Mutating a nanobody against a Paenibacillus S24 family peptidase

The target is an S24 family peptidase from an unclassified Paenibacillus, possibly just one domain: MPCNSPFLKILYQIISSWRRNMGKFSYRATDNSMSGDRIYIGDVLIIEETQSYLPNEICAIANQSDISMLEFRRVEETETGHRLKASNIEIKEEIREHVIIVGRVVMAYRTP

The starting binder is a nanobody: QVQLQESGGGLVMTGGSLRLSCAVSGRLVVIQLMAWFRQAPGKEREFVSGMTLIEGTTYSADSVKDRFTISRDKTKNTVYLQMNSLKPEDTAVYYCAATPEDDEDGISDEDLYNYWGQGTQVTVSS

Here is the predicted structure of the unmutated complex.
């Protein structure tokens, strides 16, 4: 859409703002924790912002030590916390009492 | 809720240096880009410098690129702006901004940023 008219520029800005408000962002995977789902380092993940999850979804979990880093796990509730499962067989599942879920992976693709 | 708190502003003589800090606190979402913007009296807010947090790639406006350096301390969730060779035209309120977006090409677009600090005043005198 050309942006050379004041009206079209305003409309384009409204559409761009609306897309950002859809609550999705992209994130480049930094490890192979979900390699069982064919997600590898460097793959682009499209993440929908949400704090809710289902057991079969891949959740993005905030790293408490580094605001730029996410962990990716399938998450199940337990009586005392959360069971975190990677799909990489070399990564053992763990129980973590407190988890901050920032979203779920809705698409993954490889760019080079 | 994510909160950004700037510090390090103040009065400095022409040719002097200041280091601004932006501390990130509160309930965290992922933050992939952070930037500094500034607004002088009577002017529009403008991009100063920004960086990708994972890769550490930096960008600066042409007017400051040889004098200002953005950096981060991963251990403190803090981004810095080192300002050297300060000039009176650098006088402004400096704002820290953050976004979960990874659109590096849009790093100078203030509409990219979801979270903003309240600003810190930098005044450069003759």
């Amino acid at each position: 859409m050309p942006c050379n008219s004041p009206f079209l520029k305003i409309l384009y800005q409204i559409i761009s703002s609306w897309r950002r408000n859809m609550g999705k962002f992209s994130y480049r995977a930094t490890d192979n924790s979900m390699s069982g789902d064919r997600i590898y380092i460097g793959d682009v993940l499209i993440i929908e912002e949400t704090q809710s999850y289902l057991p079969n979804e891949i959740c993005a979990i905030a790293n408490q030590s580094d605001i730029s880093m996410l962990e990716f796990r399938r998450v199940e509730e337990t009586e005392t916390g959360h069971r975190l499962k990677a799909s990489n067989i070399e990564i053992k599942e763990e129980i973590r009492e407190h988890v901050i879920i920032v979203g779920r992976v809705v698409m993954a693709y490889r760019t080079p | 809720q994510v909160q950004l708190q700037e510090s390090g502003g103040g009065l400095v003589m022409t040719g002097g240096s200041l280091r601004l800090s932006c501390a990130v606190s509160g309930r965290l979402v992922v933050i992939q880009l952070m930037a500094w913007f500034r607004q002088a009296p009577g002017k529009e807010r403008e991009f100063v410098s920004g960086m990708t947090l994972i890769e550490g790639t930096t960008y600066s406006a042409d007017s400051v690129k040889d004098r200002f350096t953005i950096s981060r301390d991963k251990t403190k969730n803090t981004v810095y702006l080192q300002m050297n060779s300060l000039k009176p035209e650098d006088t402004a309120v400096y704002y820290c901004a953050a976004t979960p977006e990874d659109d590096e090409d849009g790093i100078s677009d203030e509409d990219l940023y979801n979270y903003w600090g309240q600003g810190t005043q930098v005044t450069v005198s003759s």

Both chains are numbered sequentially, without an antibody numbering scheme. The site includes the target's F25–Y27 strand and D66–M69 loop. The binder's CDR1 touches both, with I31 pairing backbone to backbone with target I67. CDR2 and the framework also hold the loop, while CDR3 lies against the strand. All structures and binding effects here are computed, and only experiments could confirm them. Each variant is built on and compared with the baseline, the best design so far.

The first variant combines L53V and I54L in CDR2, where L53 rests on target I67 and S68, and I54 on target Y27, S68 and M69. Predicted affinity is much lower. V53 keeps only S68 and L54 only M69, while binder V30 loses target Y27. Thinner packing is a likely cause, though neither mutation is tested alone.

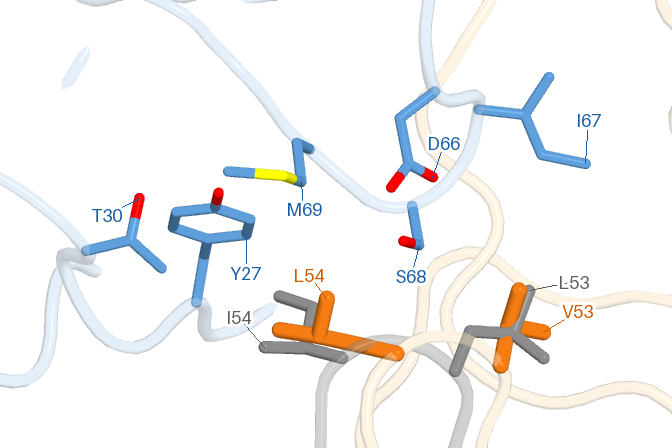
L53V and I54L near target Y27 and I67–M69, with old side chains gray, new ones orange and target residues blue. These views use one predicted model apiece and draw its polar contacts as dashes; the discussion ignores those that don't recur across predictions.

D102E lengthens a CDR3 aspartate that touches and hydrogen-bonds to target S26. This is predicted to diminish binding. Glutamate makes the same contacts, so they do not explain the drop.

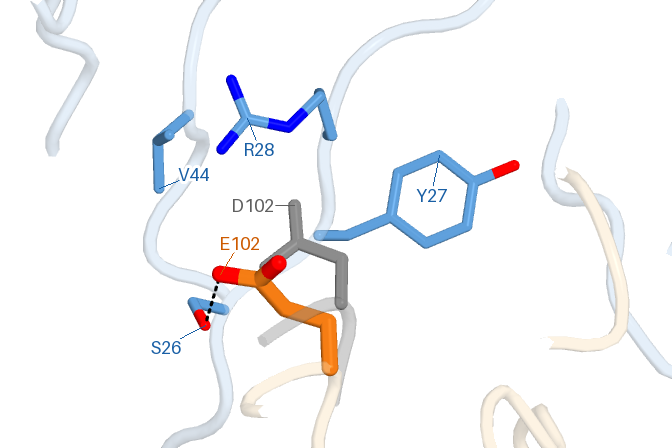
D102E beside target S26, Y27 and R28.

I31Y and D102W put aromatic rings in place of the isoleucine on target I67 and the aspartate on target S26. The variant is expected to be a far weaker binder. It has no reliable pose, and either ring may be too bulky.

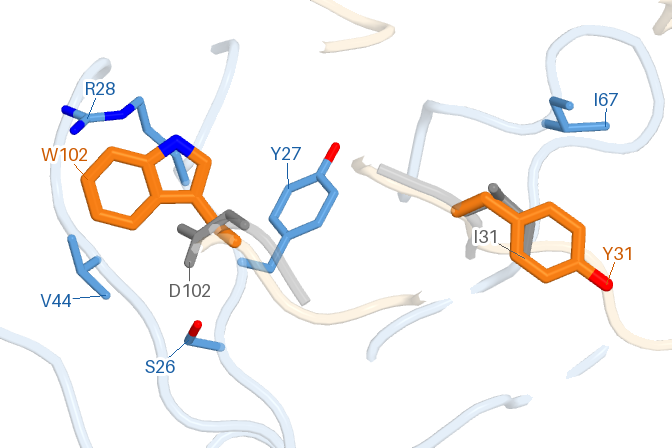
I31Y and D102W with target S26, R28 and I67.

I31L and L53G change two residues that lean on target I67, with L53 also touching target S68. Predicted binding is essentially unchanged. L31 keeps the backbone pairing and adds a backbone hydrogen bond to S68, which G53 only grazes. Binder K74 gains a salt bridge to target D66. The leucine at 53 seems dispensable, at least with these compensations.

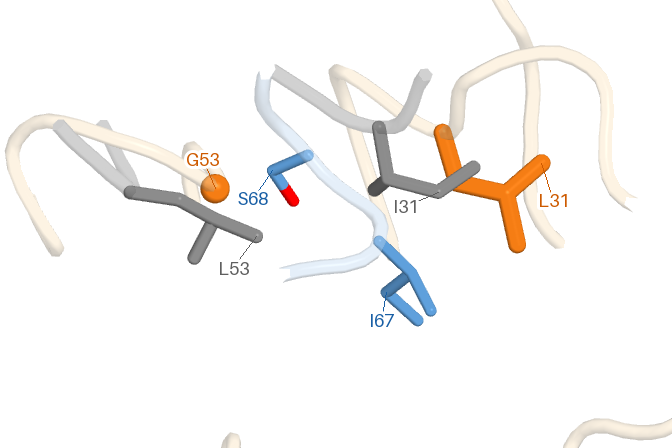
I31L and L53G beside target I67 and S68.

Q32M replaces a CDR1 glutamine that lies against target Y27 and hydrogen-bonds to the backbone of target S26. Predicted affinity falls sharply, and no dependable pose emerges. Methionine is similar in length but cannot donate a hydrogen bond, which suggests that this polar link anchors the binder.

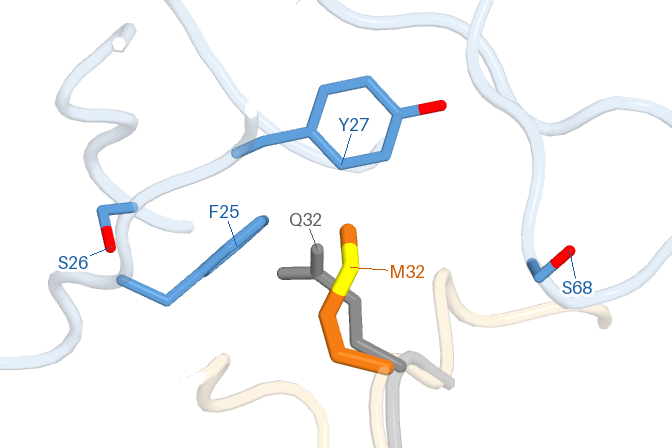
Q32M, laid onto the earlier design's pose, near target F25, S26 and Y27.

I54Q puts an amide where isoleucine meets target Y27, S68 and M69. The mutation is predicted to boost binding and enters the baseline. Q54 still touches S68 and M69, and now hydrogen-bonds to Y27 and the S68 backbone. Glutamine probably suits this spot because its stem can pack while its tip satisfies polar groups.

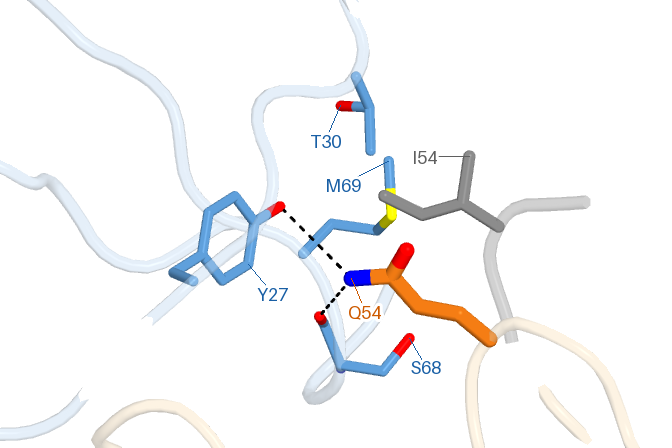
I54Q among target Y27, S68 and M69.

L28H and D102F alter the leucine on target I67 and the aspartate bonded to target S26. Predicted affinity is higher, and both are carried forward. H28 moves to target I100, while F102 lies against target R28 and pairs its backbone with S26. Binder E101 gains hydrogen bonds to S26, although Q54 loses its bond to target Y27. The wider reach and added strand bonds may explain the gain, but the credit cannot be divided.

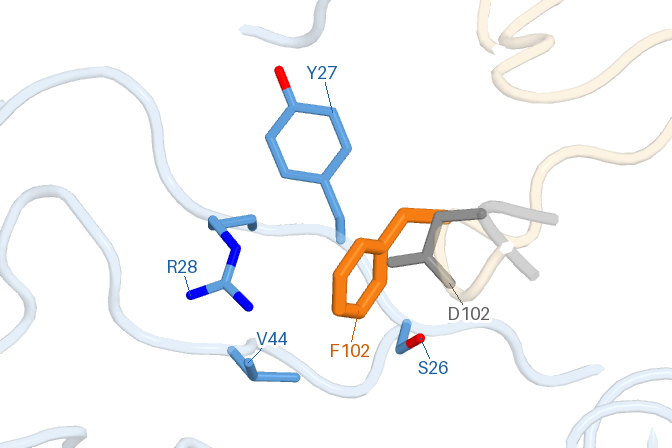
D102F beside target S26, Y27 and R28.

D109R reverses the charge of a CDR3 residue hydrogen-bonded to target S17. Predicted binding holds about level, so the baseline stays. Arginine keeps the bond and adds contact with target Q13 and I14. Charge seems to matter little here.

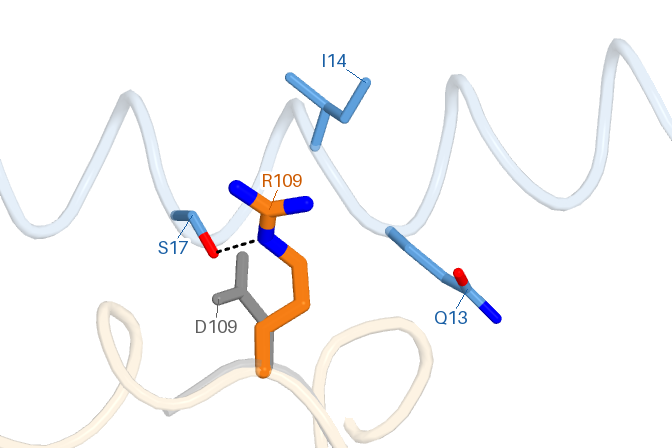
D109R near target Q13, I14 and S17, with the old binder laid onto the new pose.

H28Y enlarges the ring resting on target I100. The variant is expected to bind about as well and is not kept. Tyrosine sits on the same residue, joined by binder R27, so either ring apparently serves.

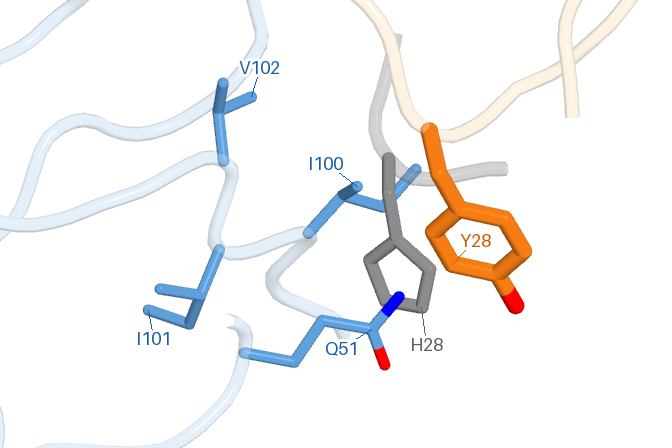
H28Y near target Q51, I100 and I101.

L112Y and N114Y change CDR3 residues that respectively touch target S16 and hydrogen-bond to target R20. Predicted affinity hardly moves. Y112 adds a hydrogen bond to target Y12, and Y114 reaches target K24 and F25. However, binder P100 and E101 lose their packing on R20, and F102 its pairing with target S26, so gains and losses may cancel.

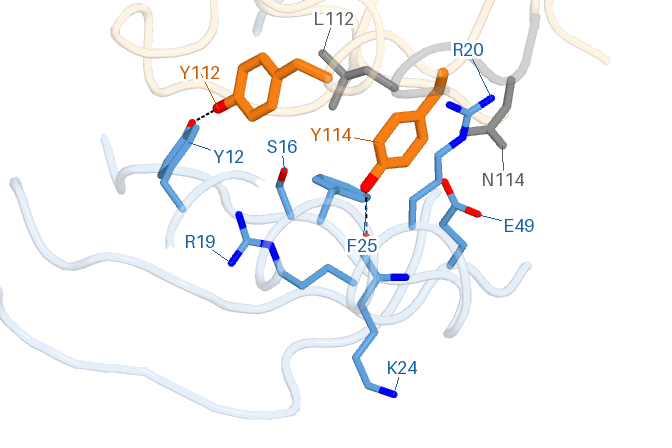
L112Y and N114Y near target Y12, S16, R20 and F25.

L53T and N114L replace the leucine on target I67 and the asparagine bonded to target R20. The pair is far inferior by the score. T53 only brushes target S68, L114 scarcely meets R20, and binder H28 leaves target I100. Since glycine was tolerated at 53, lost bulk alone is an unlikely explanation. Threonine, like valine, branches next to the backbone and may fit poorly, though N114L could also be responsible.

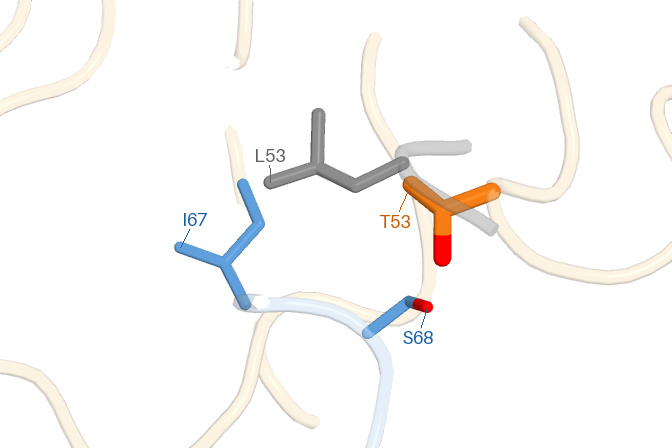
L53T beside target I67 and S68.

I31L and P100N change the isoleucine paired with target I67 and a CDR3 proline lying on target R20 and F25. Predicted binding is reduced. L31 preserves its contacts, and N100 keeps F25 while trading R20 for a hydrogen bond to target E49. Binder E101 and F102 loosen their hold on target S26, but the cause cannot be assigned to either mutation.

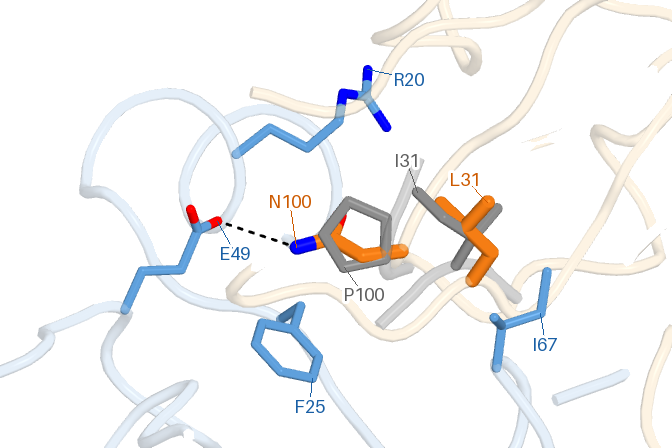
I31L and P100N with target R20, F25, E49 and I67.

L53R and D103G replace the leucine on target I67 and an aspartate hydrogen-bonded to target S16. Together they are predicted to diminish binding greatly, and the pose becomes uncertain. A long, charged arginine may sit badly beside I67, or glycine may leave CDR3 too flexible.

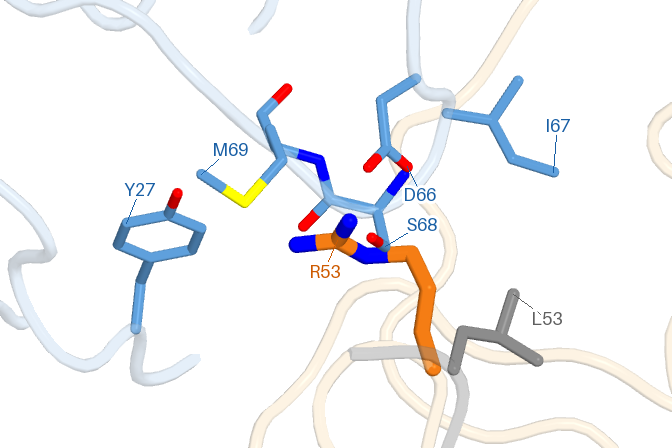
L53R, laid onto the earlier design's pose, near target D66–M69.

N114G removes the side chain of the residue bonded to target R20. Predicted binding is about the same, and the baseline stands. Glycine makes no lasting target contact, so the bond appears expendable.

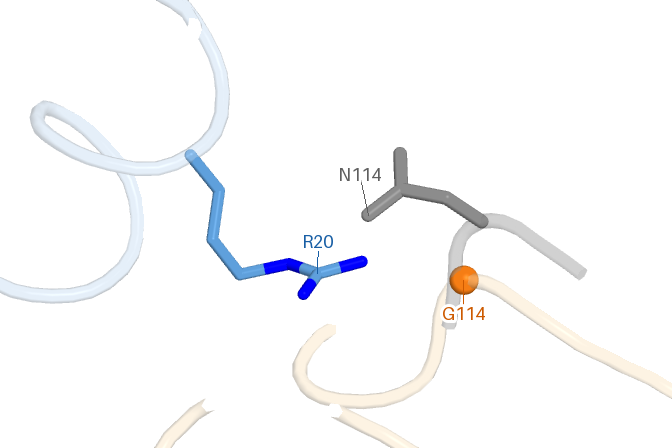
N114G near target R20.

E101L replaces a glutamate that touches target S16, R20, F25 and S26, forms a salt bridge with target R19, and hydrogen-bonds to the S26 side chain and backbone. The variant is expected to be a weaker binder. Leucine retains only R20 and F25, and the pose shifts. The glutamate's polar links probably hold CDR3 in place in a way that hydrophobic contact cannot.

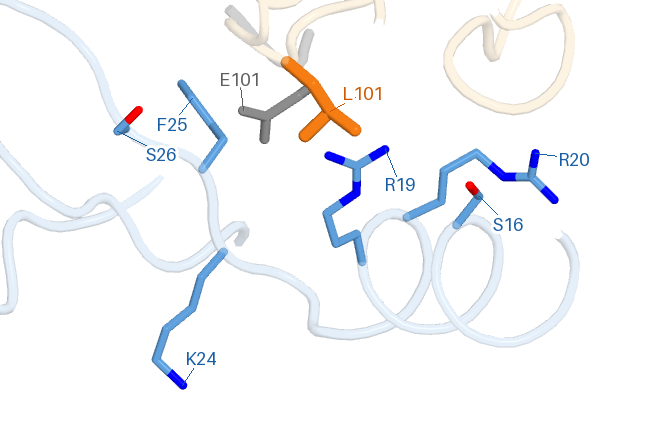
E101L among target R19, R20, F25 and S26.

V30L and P100I enlarge the valine on target F25, S68 and L70 and the proline on target R20 and F25. Predicted affinity is lower. L30 adds target Y27 and M69, but I100 of the binder keeps only F25. Binder H28 leaves target I100, and E101 loses its bond to the target S26 backbone. Extra bulk may be displacing useful contacts nearby.

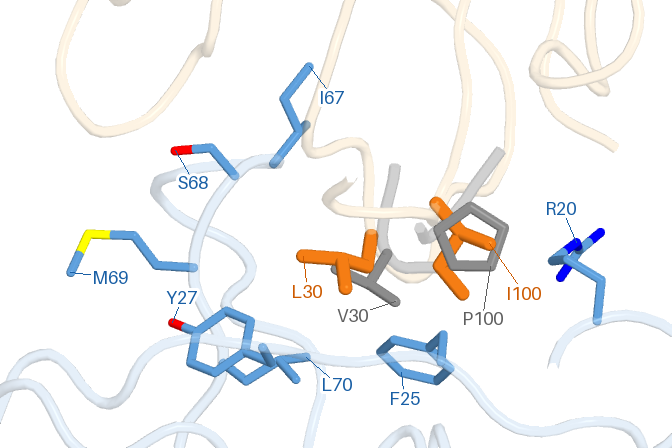
V30L and P100I near target F25, Y27 and L70.

P100N and Y115F change the proline on target R20 and F25 and a tyrosine that just grazes target E49. Predicted binding is improved, and both join the baseline. N100 touches F25 and hydrogen-bonds to E49, while F115 has no stable target contact. Binder R27 reaches target I100 and H28 bonds to the target I101 backbone, though F102 loses its contacts. The same bond to E49 formed when P100N fared worse alongside I31L, so the benefit seems to depend on the accompanying mutation.

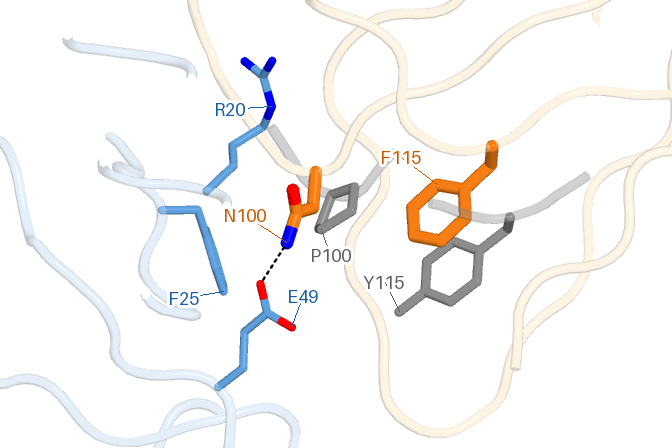
P100N and Y115F near target R20, F25 and E49.

G26Q and H28W change a glycine at the edge of target I67 and the histidine that touches target Q51 and I100 and bonds to the target I101 backbone. The variant is expected to be a much weaker binder. Q26 adds almost no contact, and W28 keeps I100 but turns toward target A62 and Q64, losing the bond. Binder N77 also loses its bond to the I67 backbone. Tryptophan may be too large, or CDR1 may need glycine's flexibility.

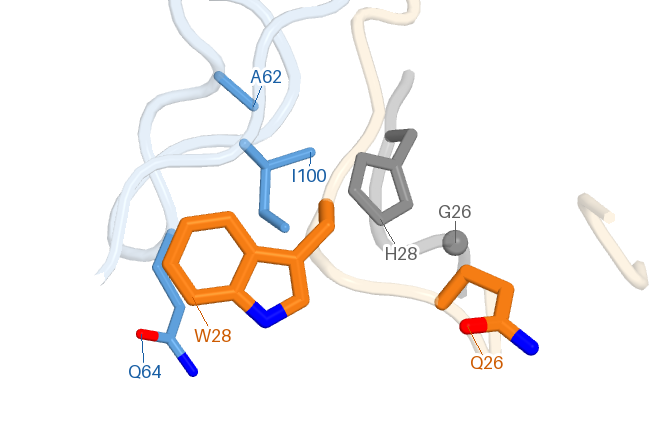
G26Q and H28W with target A62, Q64 and I100, the old binder laid onto the new pose.

The best design carries L28H, I54Q, P100N, D102F and Y115F. It has a confidently modelled interface and much higher predicted affinity than the start: QVQLQESGGGLVMTGGSLRLSCAVSGRHVVIQLMAWFRQAPGKEREFVSGMTLQEGTTYSADSVKDRFTISRDKTKNTVYLQMNSLKPEDTAVYYCAATNEFDEDGISDEDLYNFWGQGTQVTVSS

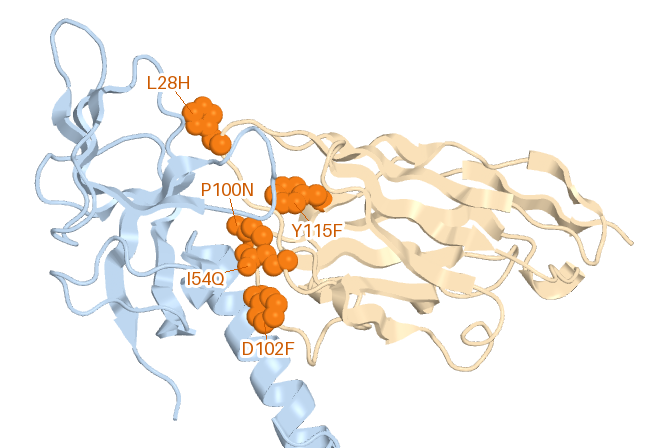
The final complex, with the target pale blue, the binder pale orange and side chains that differ from the start as orange spheres.

Against this target, the predictions favor hydrogen bonds to exposed backbone, surrounded by compact packing. On the target's strand, that means glutamine at binder position 32 and glutamate at 101, both bonded to S26. On its loop, it means an aliphatic residue at 31 paired with I67, and glutamine at 54 bridging S68 and Y27, the only gain traced to a single mutation. Binder V30 on target F25 and L70, N77 on target I67, and R72 on target D66 complete the core. A moderate ring at 28 suits target I100, while F102, N100 and F115 are supported only in their combinations. Positions 109, 112 and 114 offer little predicted gain. The predictions disfavor hydrophobic replacements at 32 and 101 and glutamate at 102. Less certainly, because they come in pairs, they also disfavor tryptophan at 28 or 102, tyrosine at 31, leucine at 30, and valine, threonine or arginine at 53.